The target is a sigma-70 family RNA polymerase sigma factor from Nocardioidaceae.

Target sequence: MTTSDDRVGALFATHAARLFAYARRYGPPELAEDLVSDAFVVAVRRHGDLPDDTGEAYAWLVGTVRKIAANQRRRDASYDRYWREAVRTYWCAGTSESPELVIAERDACLSALANLSESDRDLLLLVAWDGLTPEQAGAALGISRHTLAVRLHRARQRLTLHLVPAPAAGAATASE

Starting binder sequence: MFEEFLKKYEGMSDEEREELLEDFVEYFKENGYGGLSEEQIKKLFERFKKRPKSRAFIFFLYILYFI

Backbone model:
């Protein structure tokens, strides 16, 4: 009886759908399925490296998907389109309101996210959408808790600046 | 987690949601996100108040206030 196969099987049962949703940011459903499958193959091969805590194991799997996707991203020029589509789809689920107003607000929010660097955006989505703790997000990104806290703070500030229209011209220091 | 926040937020009364947004306004002013002016903060929250059930805005509220 192998407890490692049972452990990885339990992680798959618990996390595969969640990990697939994350992987959709890198490509179409077929690519996302391959990324998830490849991450679990790595988990089987390296089961001794899996954290005992199920949440930390999920962060490990996210980090593994990120590494695999980084290698594949050199071949896929459409990455920017896939994360936008994934977010757009999530925000539109279940709405029946007038499409013109919903689309305008959604597009403004997508623009704010798009104006962030890829790394800042990834960080915000890992914590907010994927539900990782700061510690888990740091582990998935390969950065310290402190570095993550600093980057998270700056990413939120930048997001706010891109969400709000620029103020009218006319600084207080104008000489008149 | 955002899914839990979203479920709770969607179950709030209009009065509960407005109170939450007022708390967010105060938090936002005290923390000075990106150096926004008071007028810009006001405009942002008027947009949230107009569409309190927009998933995009709820997601941003969660990001800016709760994480």
């Amino acid at each position: 009886m192998t407890t490692s196969d049972d452990r990885v099987g339990a992680l798959f049962a618990t996390h595969a759908a969640r990990l697939f949703a994350y992987a959709r940011r890198y490509g179409p459903p077929e690519l996302a399925e391959d990324l998830v499958s490849d991450a679990f193959v790595v988990a089987v091969r390296r089961h001794g490296d899996l954290p005992d805590d199920t949440g930390e194991a999920y962060a490990w799997l996210v980090g593994t998907v990120r590494k695999i996707a980084a290698n594949q991203r050199r071949r896929d020029a459409s990455y920017d389109r896939y994360w936008r589509e994934a977010v757009r789809t999530y925000w539109c689920a279940g709405t029946s309101e007038s499409p013109e107003l919903v689309i305008a607000e959604r597009d403004a929010c997508l623009s704010a996210l798009a104006n962030l660097s890829e790394s800042d955006r990834d960080l915000l989505l890992l914590v907010a959408w994927d539900g990782l703790t700061p510690e888990q997000a740091g582990a998935a990104l390969g950065i310290s808790r402190h570095t993550l806290a600093v980057r998270l703070h700056r990413a939120r500030q930048r997001l706010t600046l891109h969400l709000v229209p620029a103020p009218a011209a006319g600084a207080a220091t104008a000489s008149e | 987690m955002f899914e839990e926040f979203l479920k709770k937020y969607e179950g709030m009364s209009d009065e509960e949601r407005e109170e939450l947004l007022e708390d967010f306004v105060e938090y936002f002013k005290e923390n000075g996100y990106g150096g926004l002016s008071e007028e810009q903060i006001k405009k942002l929250f008027e947009r949230f108040k107009k569409r309190p059930k927009s998933r995009a805005f709820i997601f941003f509220l969660y990001i800016l206030y709760f994480i």

All structures and outcomes here come from a model's predictions of the complex, with nothing measured experimentally.

The first variant makes the edit F60M in binder helix 4 and outperforms the starting design in silico. F60 sits among target W91, C109, A112, L113, L159 and L163, and methionine keeps all of these except A112. Nearby, binder I63 gains target L124, and binder L64 gains target L159. A flexible side chain may let the helix settle into this hydrophobic patch more easily than a rigid ring does. This variant becomes the reference, the best design so far, on which further edits are made.

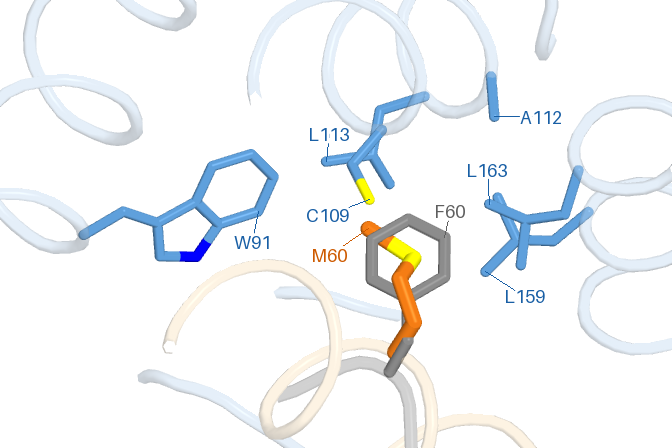
Binder F60M, with the old side chain in gray, the new one in orange, and target W91, C109, A112, L113, L159 and L163 in blue. The close-ups each come from a single predicted structure, whose polar contacts are dashed; only those that persist from model to model count as bonds in the text.

Q40E with R51A leaves predicted binding about the same. In helix 3, E40 lies more firmly against target V164 than Q40 does. The loop alanine gives up the salt bridge to target E105, but binder R47 forms one instead, which may offset the loss. Neither edit is kept.

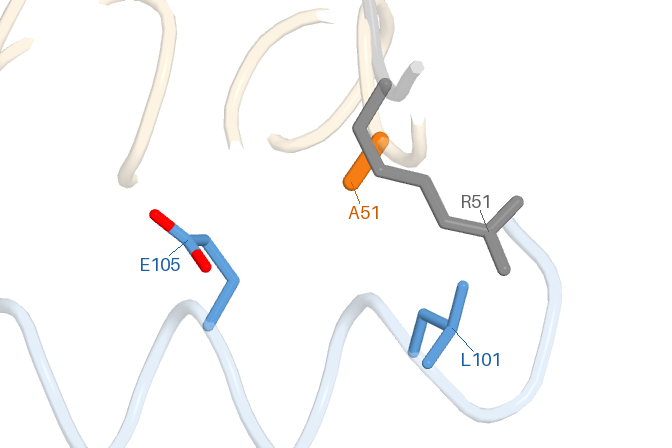
Binder R51A beside target L101 and E105.

K43M, in helix 3, makes no appreciable difference in silico. The lysine has no consistent partner in this reference, whereas methionine rests on target P165. The added nonpolar contact apparently contributes little, and K43 stays.

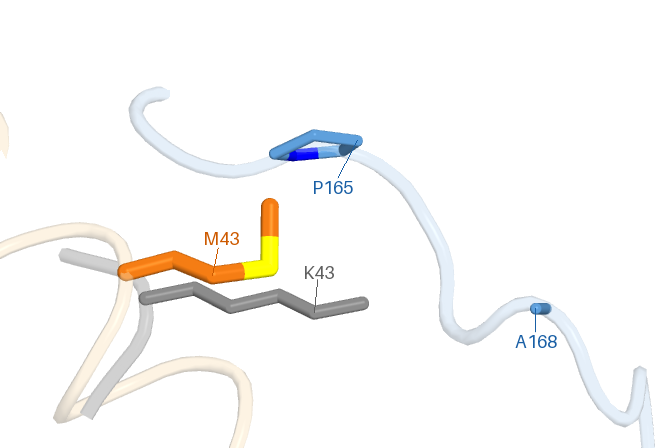
Binder K43M with target P165 and A168.

With F28M and S54N, the modelled interface improves. In helix 2, F28 leans on target T160, which M28 only grazes. Loop residue 54 trades faint contacts with target E97 and E105 for equally faint ones with V102 and E105. These contacts do not explain the gain, and neither edit is tested alone. Both enter the reference.

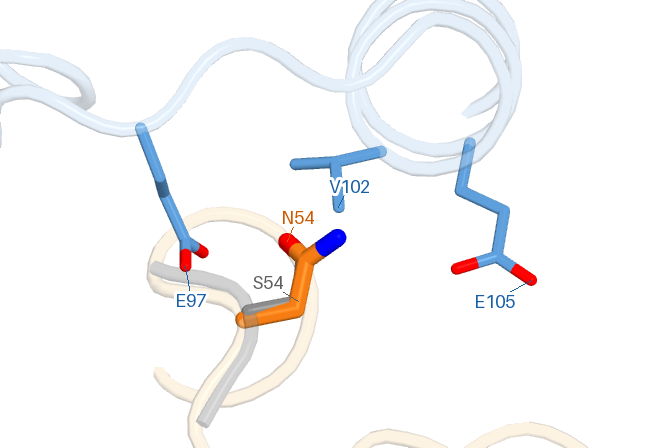
Binder S54N near target E97, V102 and E105.

The loop edits Y33M and L36A are together expected to enhance affinity. M33 loses the tyrosine's hydrogen bond to target R156 but still lies along R156 and T160. A36 keeps target V164 while releasing T160 and L161. Elsewhere, binder M28, K43 and L44 gain contacts with target T160, P165 and L163, respectively. Slimmer loop side chains may let the flanking helices fit more closely, though the benefit cannot be assigned to either edit. The pair is carried forward into a new reference.

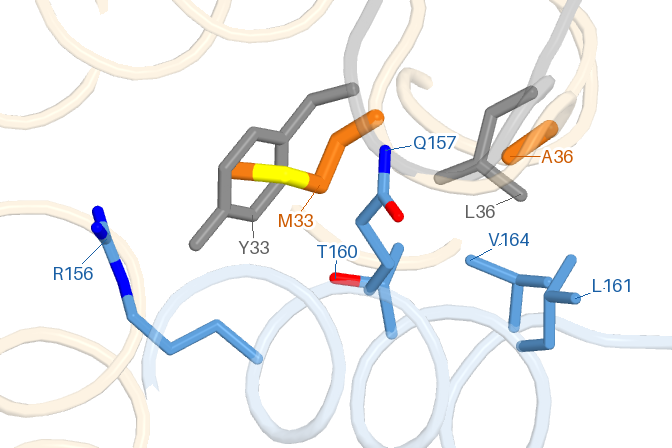
Binder Y33M and L36A with target R156, Q157, T160, L161 and V164.

I63Y is predicted to impair binding severely. In helix 4, I63 nestles against target L124, A128 and L159, and its backbone hydrogen-bonds to target R156. With tyrosine, the binder cannot be placed reliably, so there are no new contacts to interpret. The site is probably too tight for a large ring with a polar tip. I63 is retained.

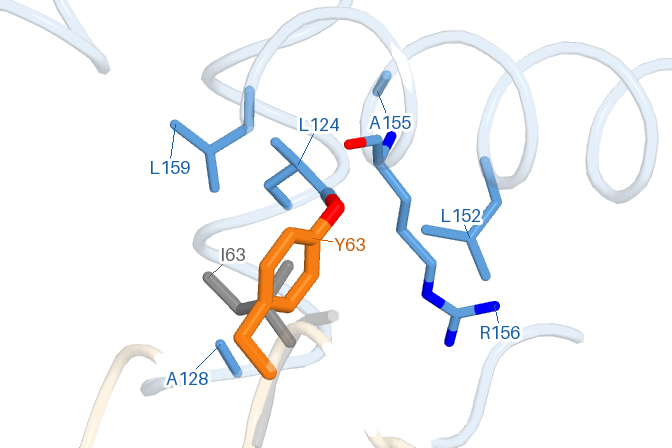
Binder I63Y among target L124, A128, L152, A155, R156 and L159.

The I67V variant performs on a par with the reference in silico. The binder's last residue touches target V127 and L152, and valine keeps both while adding A128. Either branched hydrophobic side chain seems to suit this spot, and the reference stands.

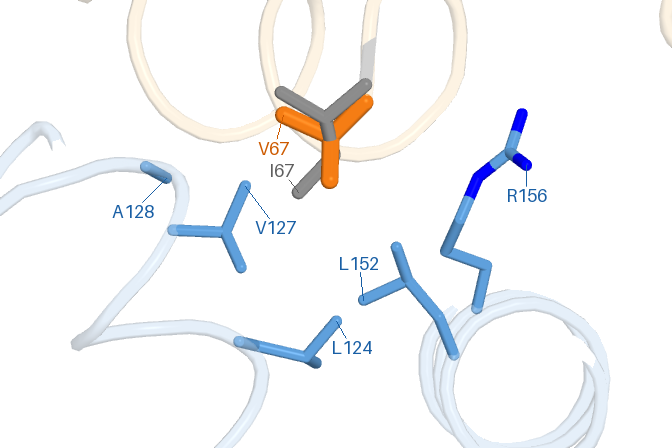
Binder I67V near target V127, A128 and L152.

F57L, in helix 4, has little effect on expected affinity. Leucine meets target E105 and C109 just as phenylalanine does, suggesting that the aromatic ring is dispensable. Binder N54 picks up target E105, while binder A36 loses target V164. The edit is not adopted.

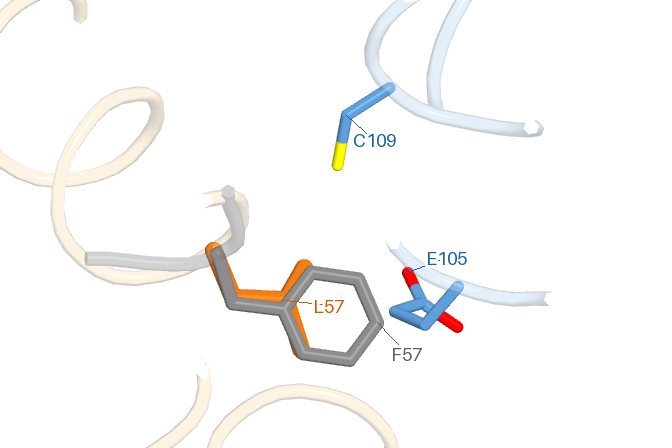
Binder F57L beside target E105 and C109.

With F2W in helix 1, the modelled interface deteriorates. F2 rests against target Y90 and shares a backbone-to-backbone hydrogen bond with target A128. Tryptophan only brushes target A128 and W129, and binder M1 loses target G131. The larger ring may unseat the binder's N-terminus. F2 stays.

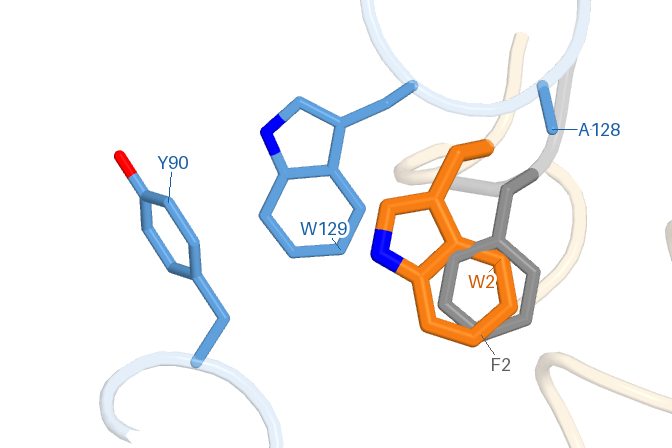
Binder F2W with target Y90, A128 and W129.

Predicted binding holds steady with K53Y. This loop lysine has only a glancing contact with target E97, and tyrosine finds no lasting partner, although binder F59 gains target Y90. Position 53 appears peripheral, and the reference is unchanged.

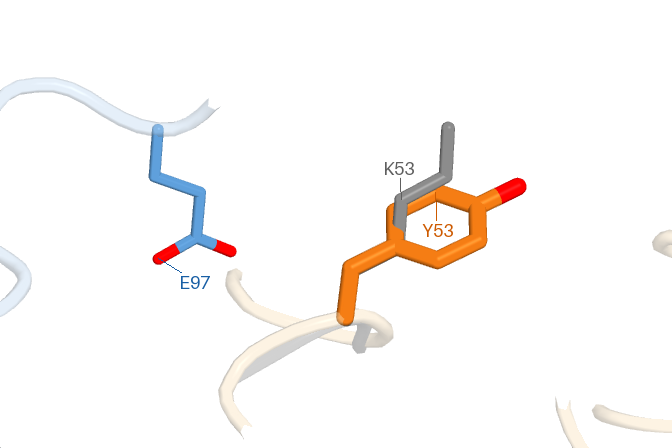
Binder K53Y and target E97.

A variant combining the loop edits G35N and R51N roughly matches the reference in silico. N35 settles against target L161, which glycine hardly reaches. N51 gives up the arginine's contact with target L101 and only skims V102 and E105. The changes may cancel, or both may be minor. Neither is carried forward.

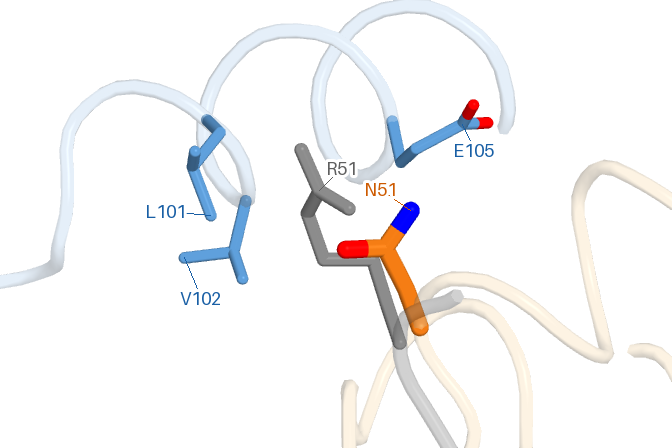
Binder R51N near target L101, V102 and E105.

Q40L with L64E is expected to reduce affinity sharply. L40 loses the glutamine's hydrogen bond to the backbone of target P165 and makes only light contact with L161 and V164. In helix 4, L64 lies against target R156 and L159 and hydrogen-bonds to R156 through its backbone, whereas E64 bonds to target T160 instead. The binder shifts, and despite some new contacts, its F2, Y27 and M28 lose target Y90, R156 and T160, respectively. A charge beside hydrophobic L159 is a plausible cause, but Q40L may contribute. Both edits are dropped.

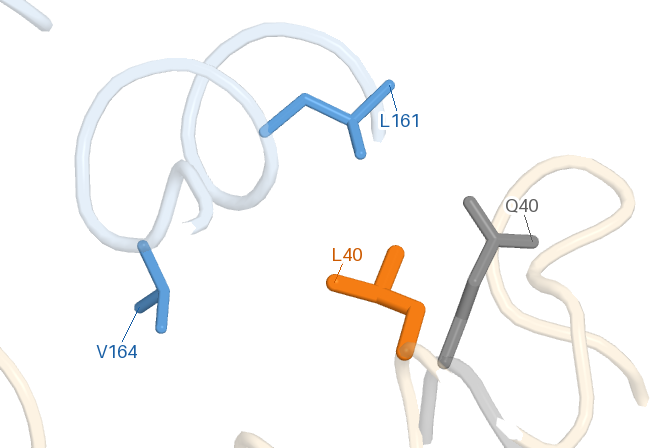
Binder Q40L with target L161 and V164, the reference superposed on the variant's pose.

Pairing K43N with L64E underperforms in silico by a wide margin. N43 preserves the contact with target P165, while E64 again exchanges target R156 and L159 for T160. The binder moves, making new contacts through R47, N54 and R55 but losing others at Y27, M28 and L44. The shared edit points to glutamate at 64 as the likely problem, although it is never tested alone. The reference is kept.

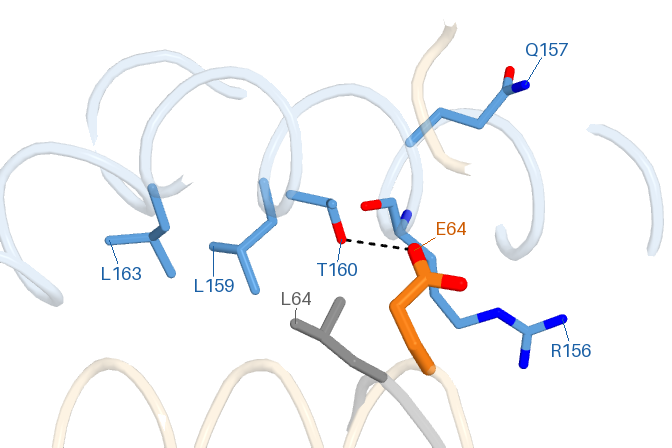
Binder L64E among target R156, Q157, L159, T160 and L163.

M1S together with Q40V is predicted to impair binding. Serine loses the methionine's contact with target G131. Valine still touches target V164 but has no polar side chain to bond with the P165 backbone. The hydrogen bond from binder F2 to target A128 also disappears, as do the contacts of binder A36 and K43. Either edit could be responsible, and neither is kept.

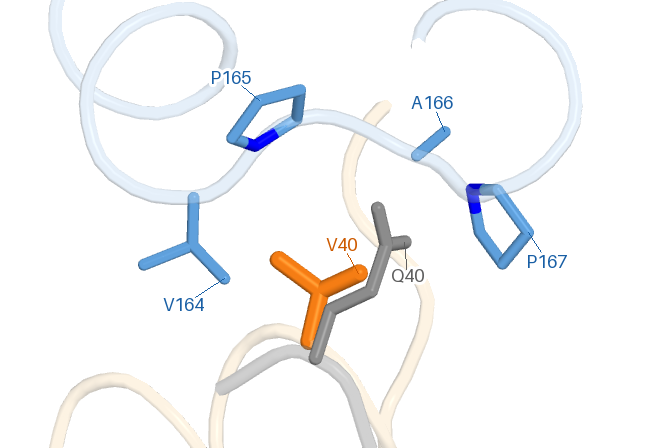
Binder Q40V beside target V164, P165, A166 and P167.

The variant with I63Y and L64Y falls far below the reference in silico. The original aliphatic pair covers target L124, A128, R156 and L159, while the two tyrosines yield no dependable placement of the binder. Crowding is a reasonable inference. Since I63Y alone already has a large effect, this says little about tyrosine at 64. Both edits are discarded.

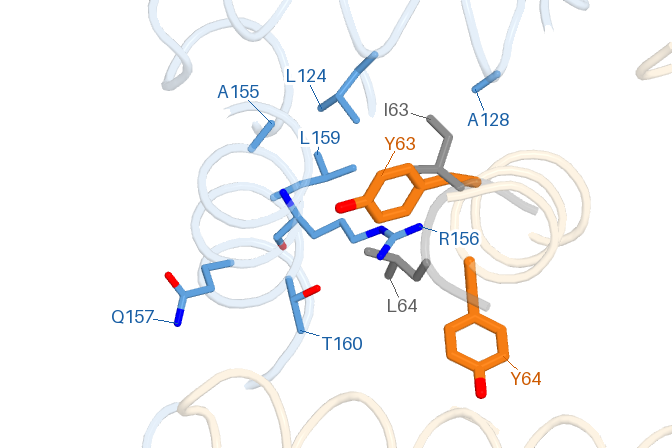
Binder I63Y and L64Y with target L124, A128, R156, L159 and T160.

When E3M and F59Y are combined, the modelled interface deteriorates. Residue 3 remains at the fringe of target Y90 either way. In helix 4, F59 spans target W91, L125, A128 and W129, but tyrosine holds only the tryptophans, and binder F2 loses its hold on target Y90 and A128. The added hydroxyl may fit poorly in this nonpolar site, though an effect of E3M cannot be excluded. The reference stays.

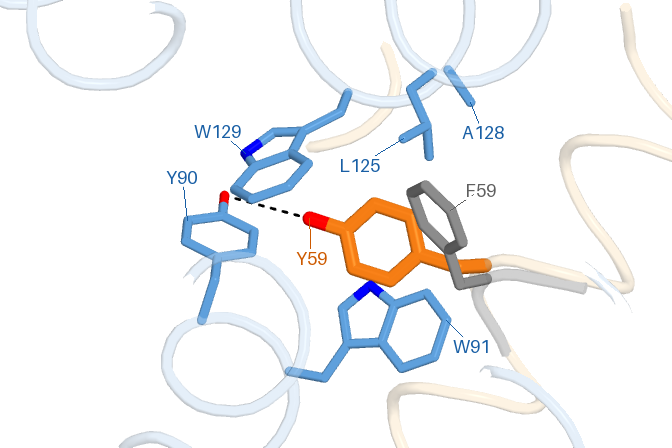
Binder F59Y among target Y90, W91, L125, A128 and W129.

R55M with I63Y brings a large drop in expected affinity. In helix 4, R55 lies against target W91 and hydrogen-bonds to the backbone of target A93. Neither M55 nor Y63 keeps a stable contact. The binder repositions, with its F48 reaching target C109 and its A56 leaving target W91. The result agrees with the other I63Y variants and leaves the effect of R55M unresolved. Neither edit is adopted.

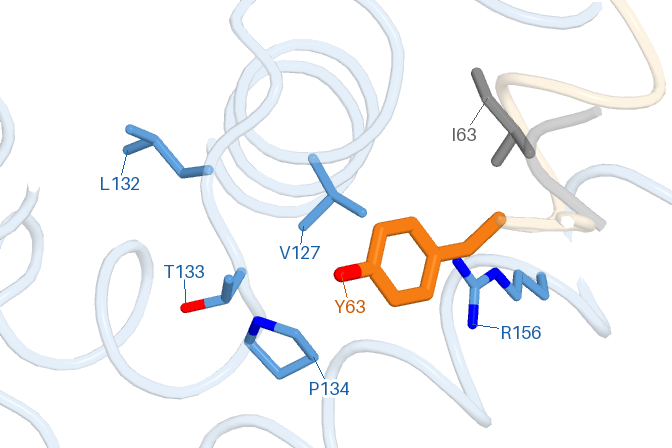
Binder I63Y with target V127, L132, T133, P134 and R156, the reference superposed on the variant's pose.

The best design overall carries F28M, Y33M, L36A, S54N and F60M. It far outperforms the starting binder in silico, and its interface is predicted with confidence.

Final binder sequence: MFEEFLKKYEGMSDEEREELLEDFVEYMKENGMGGASEEQIKKLFERFKKRPKNRAFIFMLYILYFI

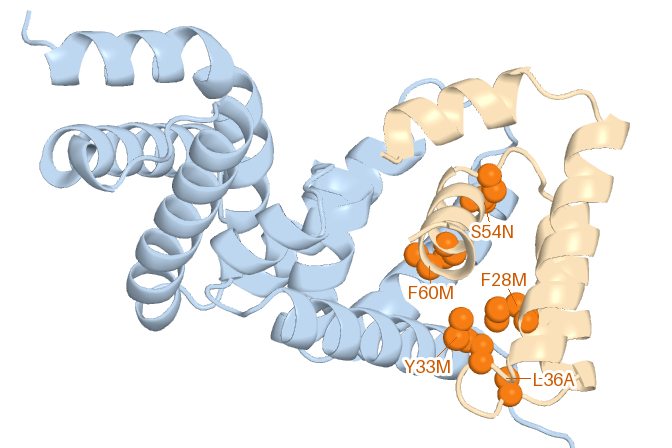
The final complex, with the target in pale blue, the binder in pale orange and the side chains that differ from the start as orange spheres.

The predictions favor a binder whose helix 4 presents a closely fitted hydrophobic face to the target. Methionine is preferred to phenylalanine at binder position 60, against target W91, C109, L113, L159 and L163. Alongside it, the favored residues are binder F59 facing target W91, L125, A128 and W129, binder I63 facing target L124, A128 and L159, and binder L64 facing target R156 and L159. Leucine serves about as well as phenylalanine at 57, and valine as well as isoleucine at 67.

Around this core, the predictions favor keeping binder F2 against target Y90 and A128, and slimmer side chains at 28, 33 and 36 along the target stretch from R156 to V164, although those edits, like S54N, are only tested in pairs. Polar links run from binder Y27, Q40, R47 and R55 to target R156, P165, E105 and A93, respectively, while binder positions 43, 51 and 53 tolerate some change. The clearest things to avoid are tyrosine at 63 and tryptophan at 2. Paired edits also argue against a negative charge at 64, a hydroxyl on the ring at 59, and shortening M1 and Q40 together.